# Nanobody substitutions at a helix-and-loop surface of an AraC/XylS-type protein

The binder covers a surface formed by several helices and the C-terminal loop of an HTH araC/xylS-type domain-containing protein from Actinomycetes. This surface mixes nonpolar side chains with polar and charged ones. The binder is a 116-residue nanobody (VHH), and numbering is sequential along each chain, with no antibody scheme applied. All structures and binding changes described here are computed predictions, not measurements.

Target sequence: MCHPAWGRALAAAQRLSDLARLRRVRDRIDREYARPLDVEALARGAGMSAGHLGRRFGLAYGRSPYAYLTARRVQRATVLLHRGDLSVAEVRRAVGCPSPGVFTARFTELVGMPPDAYRRRAAAGPWGRDLARDGRGAG

Starting binder: QLQLVESGGGLVQAGGSMRLSCAASGSSIVIAEGWHRQAPGKQRELVAAILGDRTYYDDSVKGRFTISRDNTKNTVYLQMNSLKVEDTAVYYCARLVLGNRLRTYWGQGTQVTVSS

A model of the two together, with the target as the first chain:
């Protein structure tokens, strides 16, 4: 009963199951990024070890679960800063980042400027006046 | 890697209508999606954008152009009505994306020519 076609079918089914679990983790991060989430809890919910989740999630989405959570929080922070009705501190809290220092560091790393500077740039709209200069001025 | 594929464009009489489409391939964390245009000898300018639950329009196109998104197709549309000769330009779709850093991805552009 060791037929090669059965082995390939079982492996394909396992890959589909893994992808479904990974999608549920991503979807939970997308829904709950502003709440306290930790990778151990996400891994338990997916039926995986934290190490396995990290490797599989990284292959599927290009980032570890923690890096994805961080990027989602920063993405939401940029959207809120464009609206202009919240301070940087209020935005930080709204996206679930308790530490101002960590928030500023992660935001700057991903966006290329501090949150205060981004807020000033965002007043000019989604791309601001500096879109063309950003591409040229980076040199 | 994110790719943006534009379709639509071409020649149209003044007063006419045209719909541009921008399909994206690849997964990304998107901050804004939109359309820019560049007429000969002018700087590229934002025409319309979606950021979160808000839309933005240049004053010159308000009431005539509508931006919309189909999330199931990962596609953004620009419906252009009551076209004027001054709308003639190359139209570029764009996404402001949070990758390793903040970056704009551009389509290759599609020509829209409005004849009188």
């Amino acid at each position: 009963m060791c037929h090669p076609a059965w082995g390939r079918a079982l492996a394909a089914a396992q890959r589909l199951s893994d992808l479904a679990r990974l999608r549920r983790v991503r979807d939970r991060i997308d829904r709950e990024y502003a709440r306290p989430l930790d990778v151990e809890a996400l891994a338990r919910g997916a039926g995986m070890s934290a190490g396995h989740l990290g490797r599989r999630f990284g292959l599927a989405y290009g980032r570890s679960p923690y890096a994805y959570l961080t990027a989602r929080r920063v993405q939401r922070a940029t959207v809120l800063l464009h609206r202009g009705d919240l301070s940087v501190a209020e935005v930080r809290r709204a996206v679930g980042c308790p530490s101002p220092g960590v928030f500023t560091a992660r935001f700057t790393e991903l966006v290329g400027m501090p949150p205060d500077a981004y807020r000033r740039r965002a007043a000019a709209g989604p791309w601001g006046r500096d879109l063309a200069r950003d591409g040229r001025g980076a040199g | 890697q994110l790719q943006l594929v534009e379709s639509g464009g071409g020649l149209v009489q003044a007063g006419g209508s045209m719909r541009l489409s921008c399909a994206a391939s690849g997964s990304s964390i998107v901050i804004a999606e939109g359309w820019h245009r560049q007429a000969p000898g002018k700087q590229r300018e934002l025409v319309a954008a979606i950021l979160g639950d808000r839309t933005y329009y240049d004053d010159s196109v308000k009431g005539r152009f509508t931006i919309s998104r189909d999330n199931t197709k990962n596609t953004v549309y620009l419906q252009m009505n009551s076209l004027k000769v001054e709308d003639t330009a190359v139209y570029y779709c764009a996404r402001l994306v949070l990758g390793n850093r903040l970056r704009t991805y551009w389509g290759q552009g599609t020509q829209v020519t409005v004849s009188s």

In the starting design, binder Ile29 and Ile31 of CDR1 and Leu98 of CDR3 lie against the helical face around target Gln75. CDR2 reaches target Val79, His82, Arg83 and Pro126, while framework and CDR side chains gather around target Trp127 in the loop. Each mutant is made from, and compared with, the incumbent, meaning the best design so far.

## 1. Tyr56Val/Leu98Tyr

The prediction for Tyr56Val/Leu98Tyr is a large setback. In the incumbent, binder Tyr56 in CDR2 rests on target Pro126. Binder Leu98 sits among target Ala71, Val74, Gln75 and Leu110, with its backbone hydrogen-bonded to target Arg63. The mutant cannot be placed reliably, so its contacts are unknown. Valine may be too short to cover the proline, or tyrosine too bulky for the leucine's site.

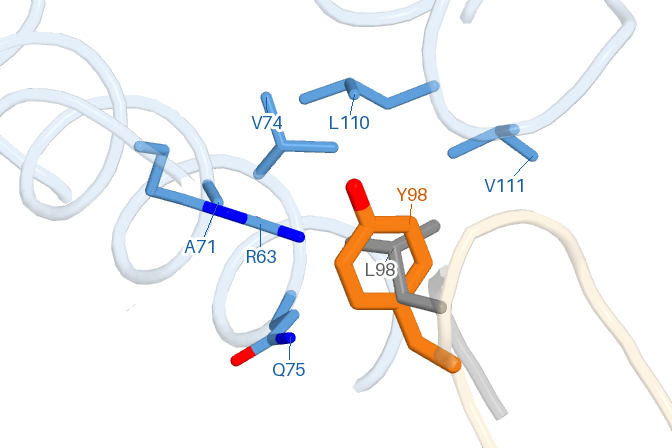
Binder Leu98Tyr is shown with the old side chain in gray, the new one in orange, and target residues including Arg63, Val74, Gln75 and Leu110 in blue. These views use one predicted model apiece and draw its polar contacts as dashes; some don't hold up in repeat predictions, and the text doesn't count them.

## 2. Val30Leu/Asn100Asp

With Val30Leu/Asn100Asp, the modelled complex seems more loosely bound. Binder position 30 in CDR1 hydrogen-bonds to target Gln75 through its backbone with either side chain. Binder position 100 in CDR3 only grazes target Arg63, Glu109 and Leu110, before and after. These contacts do not explain the loss.

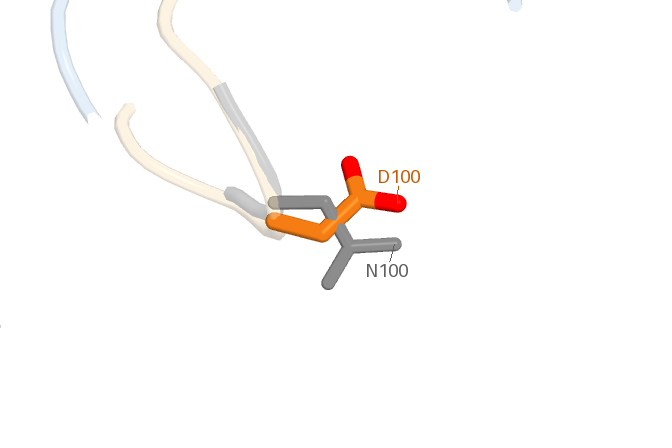
Binder Asn100Asp is shown, with no target residue close enough to be drawn.

## 3. Ala32Tyr/Arg95Leu

Swapping in Ala32Tyr/Arg95Leu gives a binder that is predicted to be weaker. Binder Ala32 in CDR1 originally lies against target Trp127, which binder Arg95 in CDR3 scarcely reaches. No dependable arrangement emerges for the mutant. A tyrosine could crowd the tryptophan, but its effect cannot be separated from that of removing the arginine.

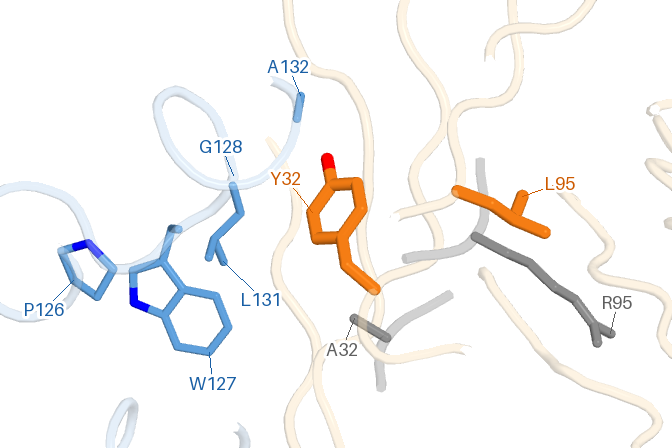
Binder Ala32Tyr and Arg95Leu are shown with target Pro126, Trp127, Gly128, Leu131 and Ala132.

## 4. Ala32Tyr/Leu98Ser

As a result of Ala32Tyr/Leu98Ser, predicted affinity decreases sharply. The binding geometry is again uncertain. Beyond possible crowding of target Trp127, a small polar serine would give up much of the nonpolar surface that binder Leu98 offers to target Ala71, Val74 and Leu110. The starting design remains the incumbent.

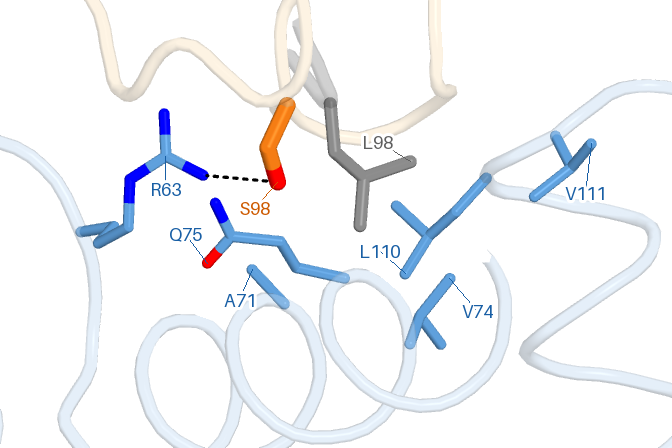
Binder Leu98Ser is shown with target Arg63, Ala71, Val74, Gln75, Leu110 and Val111.

## 5. Ala32Glu/Leu96Arg

Ala32Glu/Leu96Arg strengthens predicted binding to the target. Both positions keep their contact with target Trp127. Binder Glu32 adds a hydrogen bond to target His82, and binder Arg96 in CDR3 forms a salt bridge with target Asp130. Such side chains can lay their carbon stems against a ring while their charged tips reach polar partners. This apparently outweighs the contacts lost between binder Arg54 and target Arg83, and between binder Thr104 and target Trp127. Both substitutions are carried forward.

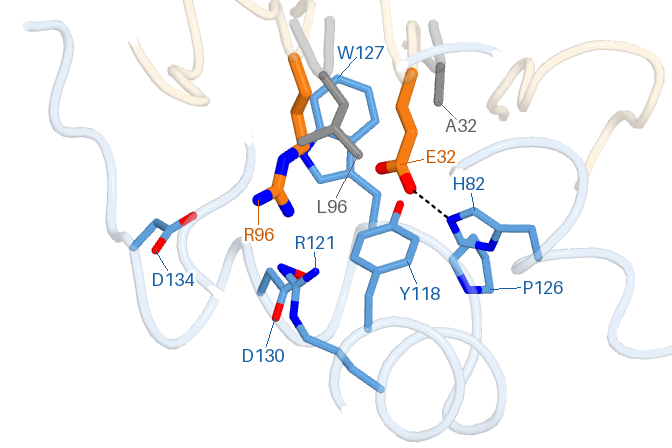
Binder Ala32Glu and Leu96Arg are shown with target residues including His82, Arg121, Trp127 and Asp130.

## 6. Leu51Met/Leu102Thr

By the model's reckoning, Leu51Met/Leu102Thr is a much weaker binder than the incumbent. Binder Met51 in CDR2 touches target His82 and Pro126, as the leucine does. In CDR3, binder Leu102 lies against target Val111 and shares a backbone hydrogen bond with target Leu110, whereas threonine hydrogen-bonds to both backbones without that packing. Binder Ile31 also leaves target Gln75, and binder Leu98 loses its bond to target Arg63. The new polar contacts may be poor compensation for these losses.

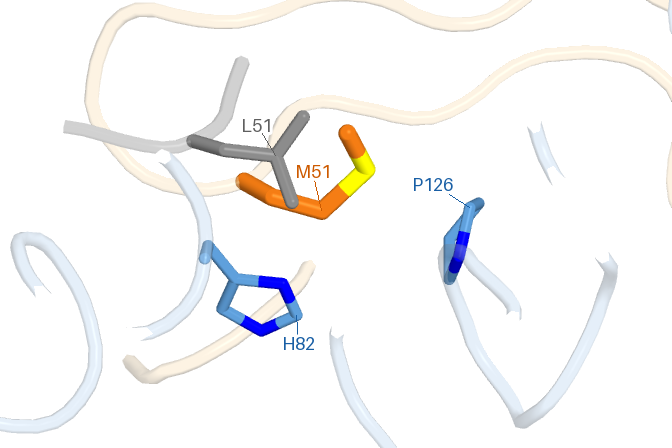
Binder Leu51Met is shown with target His82 and Pro126.

## 7. Ala94Val/Thr104Leu

Ala94Val/Thr104Leu amounts to a predicted setback. Both positions are in CDR3. Binder Ala94 touches target Trp127, but the larger valine makes no lasting target contact. Binder Thr104 only brushes that tryptophan, and its leucine replacement settles against target Leu131. Binder Arg54 regains contact with target Arg83. A poorer fit around the tryptophan may outweigh these gains.

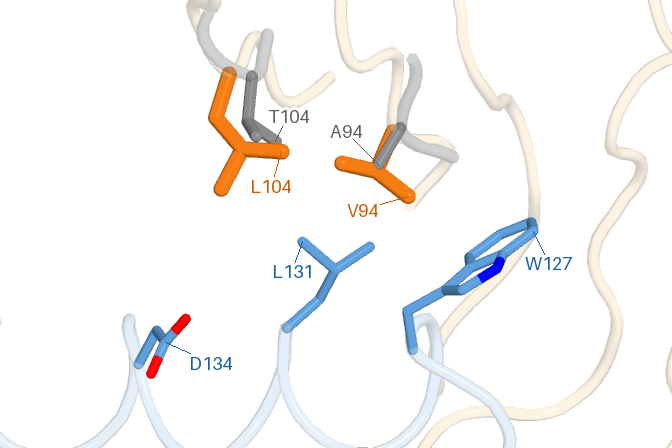
Binder Thr104Leu and Ala94Val are shown with target Trp127, Leu131 and Asp134.

## 8. Arg54Asp/Thr104Asp

With Arg54Asp/Thr104Asp, the computed complex seems more tightly bound. Binder Arg54 in CDR2 has only marginal contact with target Arg83, which carries the same charge. Aspartate forms a salt bridge with that arginine and also meets target Arg133, so the charge reversal plausibly suits this basic patch. Binder Asp104 turns a glancing contact with target Trp127 into a hydrogen bond.

The binder also shifts. Its Leu46 and Ala49 reach target Leu131 and Pro126, respectively, and its Asp53 pairs with target Arg76, while hydrogen bonds from its backbone to target Arg63 and Leu110 disappear. This mutant becomes the incumbent.

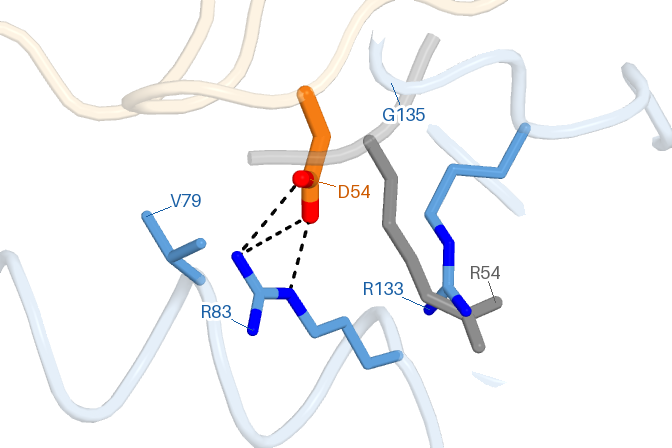
Binder Arg54Asp is shown with target Val79, Arg83, Arg133 and Gly135.

## 9. Ile29Phe/Leu51Ile

Swapping in Ile29Phe/Leu51Ile yields a stronger binder in the prediction. Binder Phe29 retains the isoleucine's contacts with target Tyr68, Ala71 and Gln75 and extends to target Arg63 and Arg72. Binder Ile51 adds target Val79 to the existing contacts with His82 and Pro126. The broad ring and the differently branched side chain may both cover the helical face more fully.

Elsewhere, binder Asp53 trades its salt bridges with target Arg76 and Arg83 for one with Arg136. Target Val111 gains packing from binder Leu98 but loses a backbone hydrogen bond with binder Leu102. Both substitutions are kept.

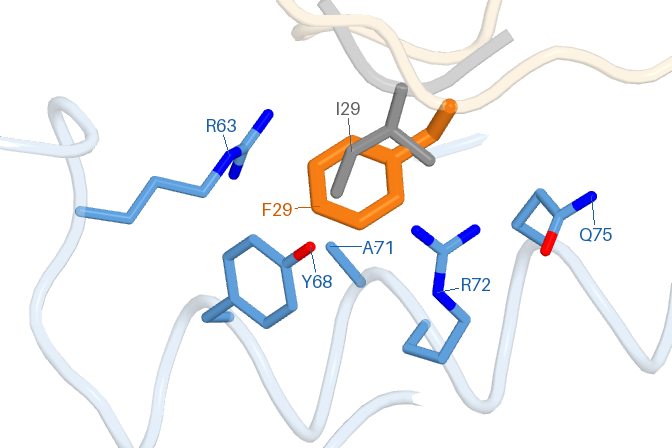
Binder Ile29Phe is shown with target Arg63, Tyr68, Ala71, Arg72 and Gln75.

## 10. Phe29Tyr/Leu102Glu

As a result of Phe29Tyr/Leu102Glu, expected affinity decreases. Binder Tyr29 keeps most of the phenylalanine's contacts but misses target Arg63. Binder Glu102 finds no stable partner, plausibly because a carboxylate is a poor match for nonpolar target Val111. The salt bridge from binder Asp53 to target Arg136 is also lost. New polar contacts, including a salt bridge from binder Glu32 to target Arg121, appear insufficient to compensate.

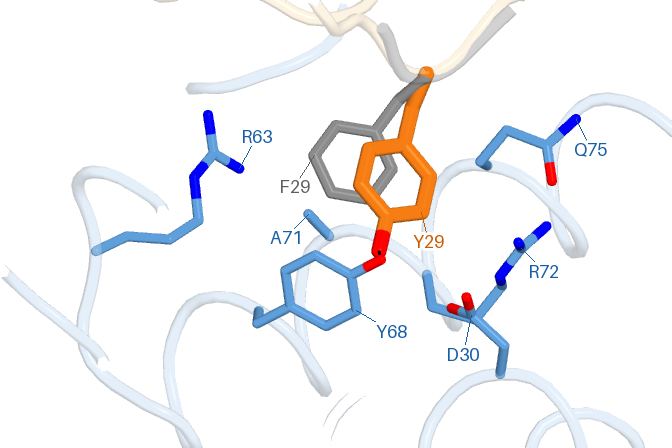
Binder Phe29Tyr is shown with target residues including Arg63, Tyr68, Arg72 and Gln75.

## 11. Ile51His/Leu102Phe

Ile51His/Leu102Phe greatly weakens modelled binding. Binder His51 stays against target Val79 and His82, leaves Pro126, and hydrogen-bonds to target His82, Tyr118 and the Thr78 backbone. Binder Phe102 reaches beyond target Val111 to Met113 and Arg121. These added contacts do not account for the result. The cost may lie in burying a polar ring or in disturbing CDR2, where binder Asp53 and Thr55 lose their links to target Arg136 and Gly135.

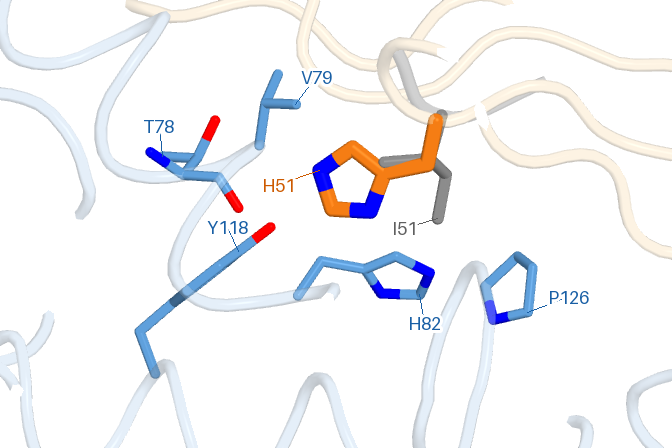
Binder Ile51His is shown with target Thr78, Val79, His82, Tyr118 and Pro126.

## 12. Gly52Phe/Tyr56Asn

The model rates Gly52Phe/Tyr56Asn a far weaker binder than the incumbent. In CDR2, binder Gly52 hardly meets target Val79, whereas phenylalanine lies against both Val79 and Arg76. Binder Tyr56 spans target Pro126, Leu131 and Arg133 and hydrogen-bonds to the arginine, but asparagine retains only the proline contact. Binder Ile51, Asp53 and Asp54 also lose packing. Removing the tyrosine ring, replacing a flexible glycine, or both may unsettle CDR2.

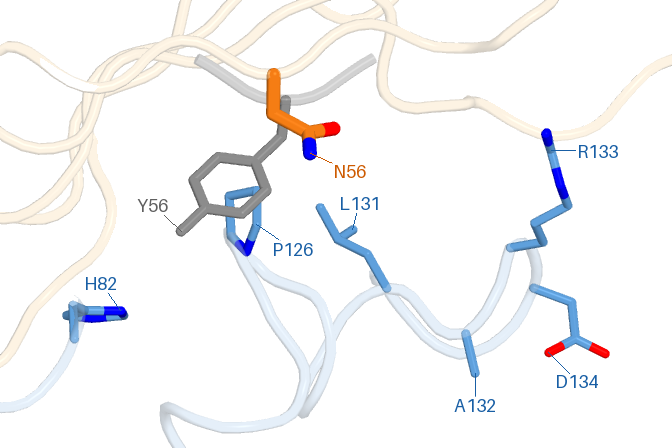
Binder Tyr56Asn is shown with target residues including Pro126, Leu131 and Arg133.

## 13. Phe29Gln/Leu102Trp

For Phe29Gln/Leu102Trp, the computed result is a major setback. Binder Gln29 still touches target Ala71, Arg72 and Gln75, but not Arg63 or Tyr68. Binder Trp102 keeps the contact with target Val111, hydrogen-bonds to its backbone and reaches target Arg121. Binder Asp53 again parts from target Arg136. Reduced coverage of the helical face is a plausible cause, although the bulky tryptophan may contribute.

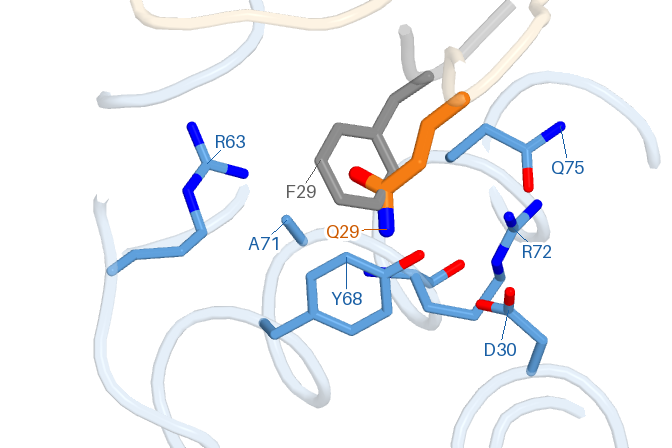
Binder Phe29Gln is shown with target residues including Arg63, Tyr68, Ala71 and Gln75.

## 14. Val30Asp/Arg96Ser

With Val30Asp/Arg96Ser, the predicted complex seems about as tightly bound as before. Binder Asp30 preserves the backbone hydrogen bond to target Gln75. In the incumbent, binder Arg96 touches target Trp127 but also lies near the like charge of target Arg121. Serine keeps the tryptophan contact without that charge. The retained contacts may explain the neutral result, though opposing effects could also cancel. The incumbent is unchanged.

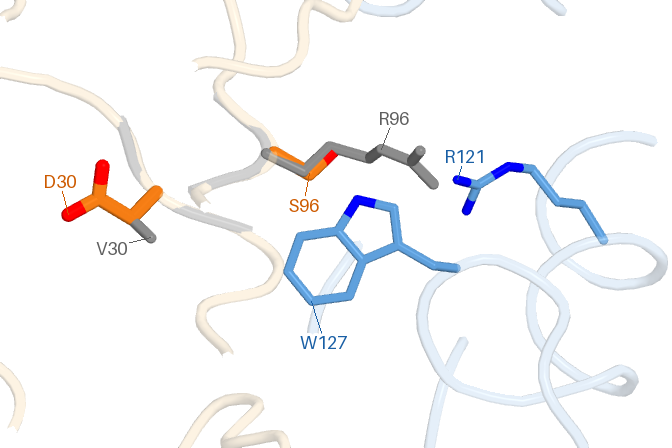
Binder Arg96Ser and Val30Asp are shown with target Arg121 and Trp127.

## 15. Phe29Ser/Glu32Val

Swapping in Phe29Ser/Glu32Val leaves a binder expected to be much weaker. The broad footprint of binder Phe29 shrinks to a faint contact with target Gln75. Binder Val32 still meets target His82 and Trp127, but lacks the glutamate's contact with target Pro126 and its hydrogen bond to the Trp127 backbone. The binder shifts, and its Leu46 and Ala49 also lose target Pro126. The pair probably erodes the fit at the helices and the loop together.

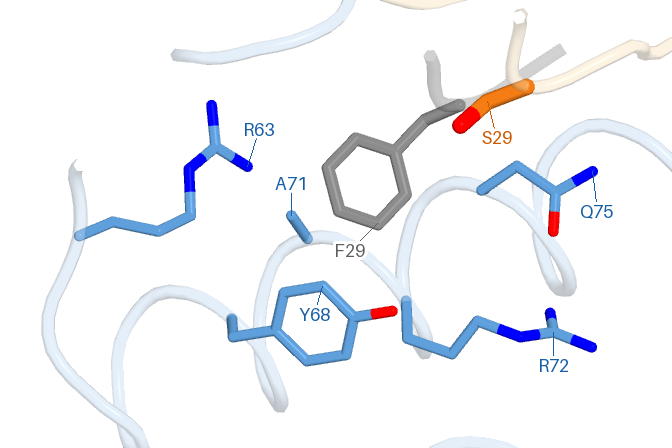
Binder Phe29Ser is shown with target Arg63, Tyr68, Ala71, Arg72 and Gln75.

## 16. Ile31Phe/Glu32Asn

After Ile31Phe/Glu32Asn, computed affinity roughly holds. Binder Phe31 extends the isoleucine's contact with target Thr78 to Val74 and Gln75, while binder Asn32 retains only packing against target Trp127. As the binder shifts, its Arg96 gains a hydrogen bond to the target Trp127 backbone, but its Phe29 loses target Arg63 and its Val30 loses the bond to target Gln75. Gains and losses appear to balance, and neither substitution is kept.

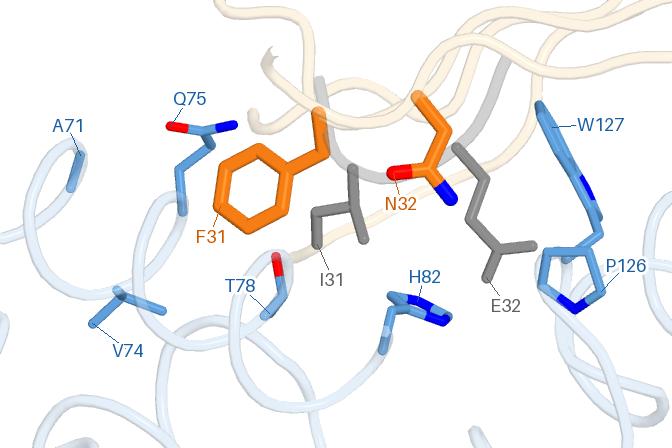
Binder Ile31Phe and Glu32Asn are shown with target residues including Val74, Gln75, Thr78, His82 and Trp127.

## The best design and what the predictions favor

The best design is mutant 9, which carries Ile29Phe/Ala32Glu/Leu51Ile/Arg54Asp/Leu96Arg/Thr104Asp. It is predicted to bind far better than the starting design, and its interface is modelled with confidence.

Final binder: QLQLVESGGGLVQAGGSMRLSCAASGSSFVIEEGWHRQAPGKQRELVAAIIGDDTYYDDSVKGRFTISRDNTKNTVYLQMNSLKVEDTAVYYCARRVLGNRLRDYWGQGTQVTVSS

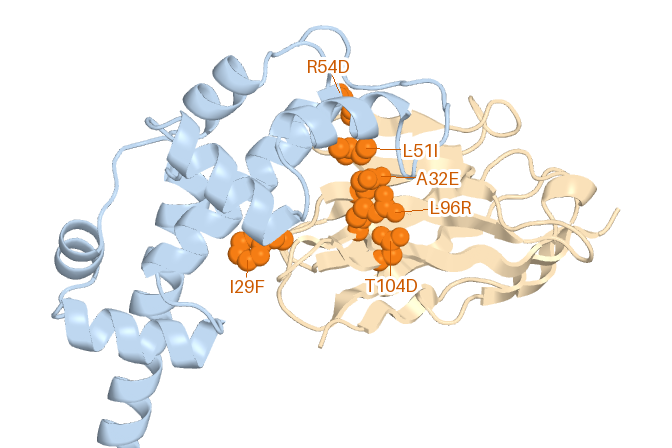
The whole final complex is shown with the target in pale blue, the binder in pale orange, and side chains that differ from the start as orange spheres.

Because substitutions come in pairs, preferences at single positions remain inferences. On the helical face, the predictions favor well-fitted nonpolar side chains: binder Phe29 across target Tyr68 and Arg72, binder Ile51 at target Val79 and His82, and binder Leu98 and Leu102 around target Val111.

At the target's C-terminal loop, they favor close packing supported by polar bonds. Binder His36, Leu46, Ala94 and Arg96 surround target Trp127, while binder Glu32 and Asp104 hydrogen-bond to it. Binder Tyr56 covers target Pro126 and Leu131, and the backbones of binder Thr55 and Tyr57 pair with the loop's backbone. Acidic binder residues 53 and 54 complement target Arg136 and Arg133.

Binder positions 30, 31, 32 and 96 show some latitude in particular combinations. The predictions disfavor pairs that remove the ring at binder position 29 or 56, put tyrosine at 32, enlarge Ala94, or replace Leu98 or Leu102. Extra local contacts do not ensure stronger predicted binding, especially when CDR2 loses its links to the target's arginine-rich loop.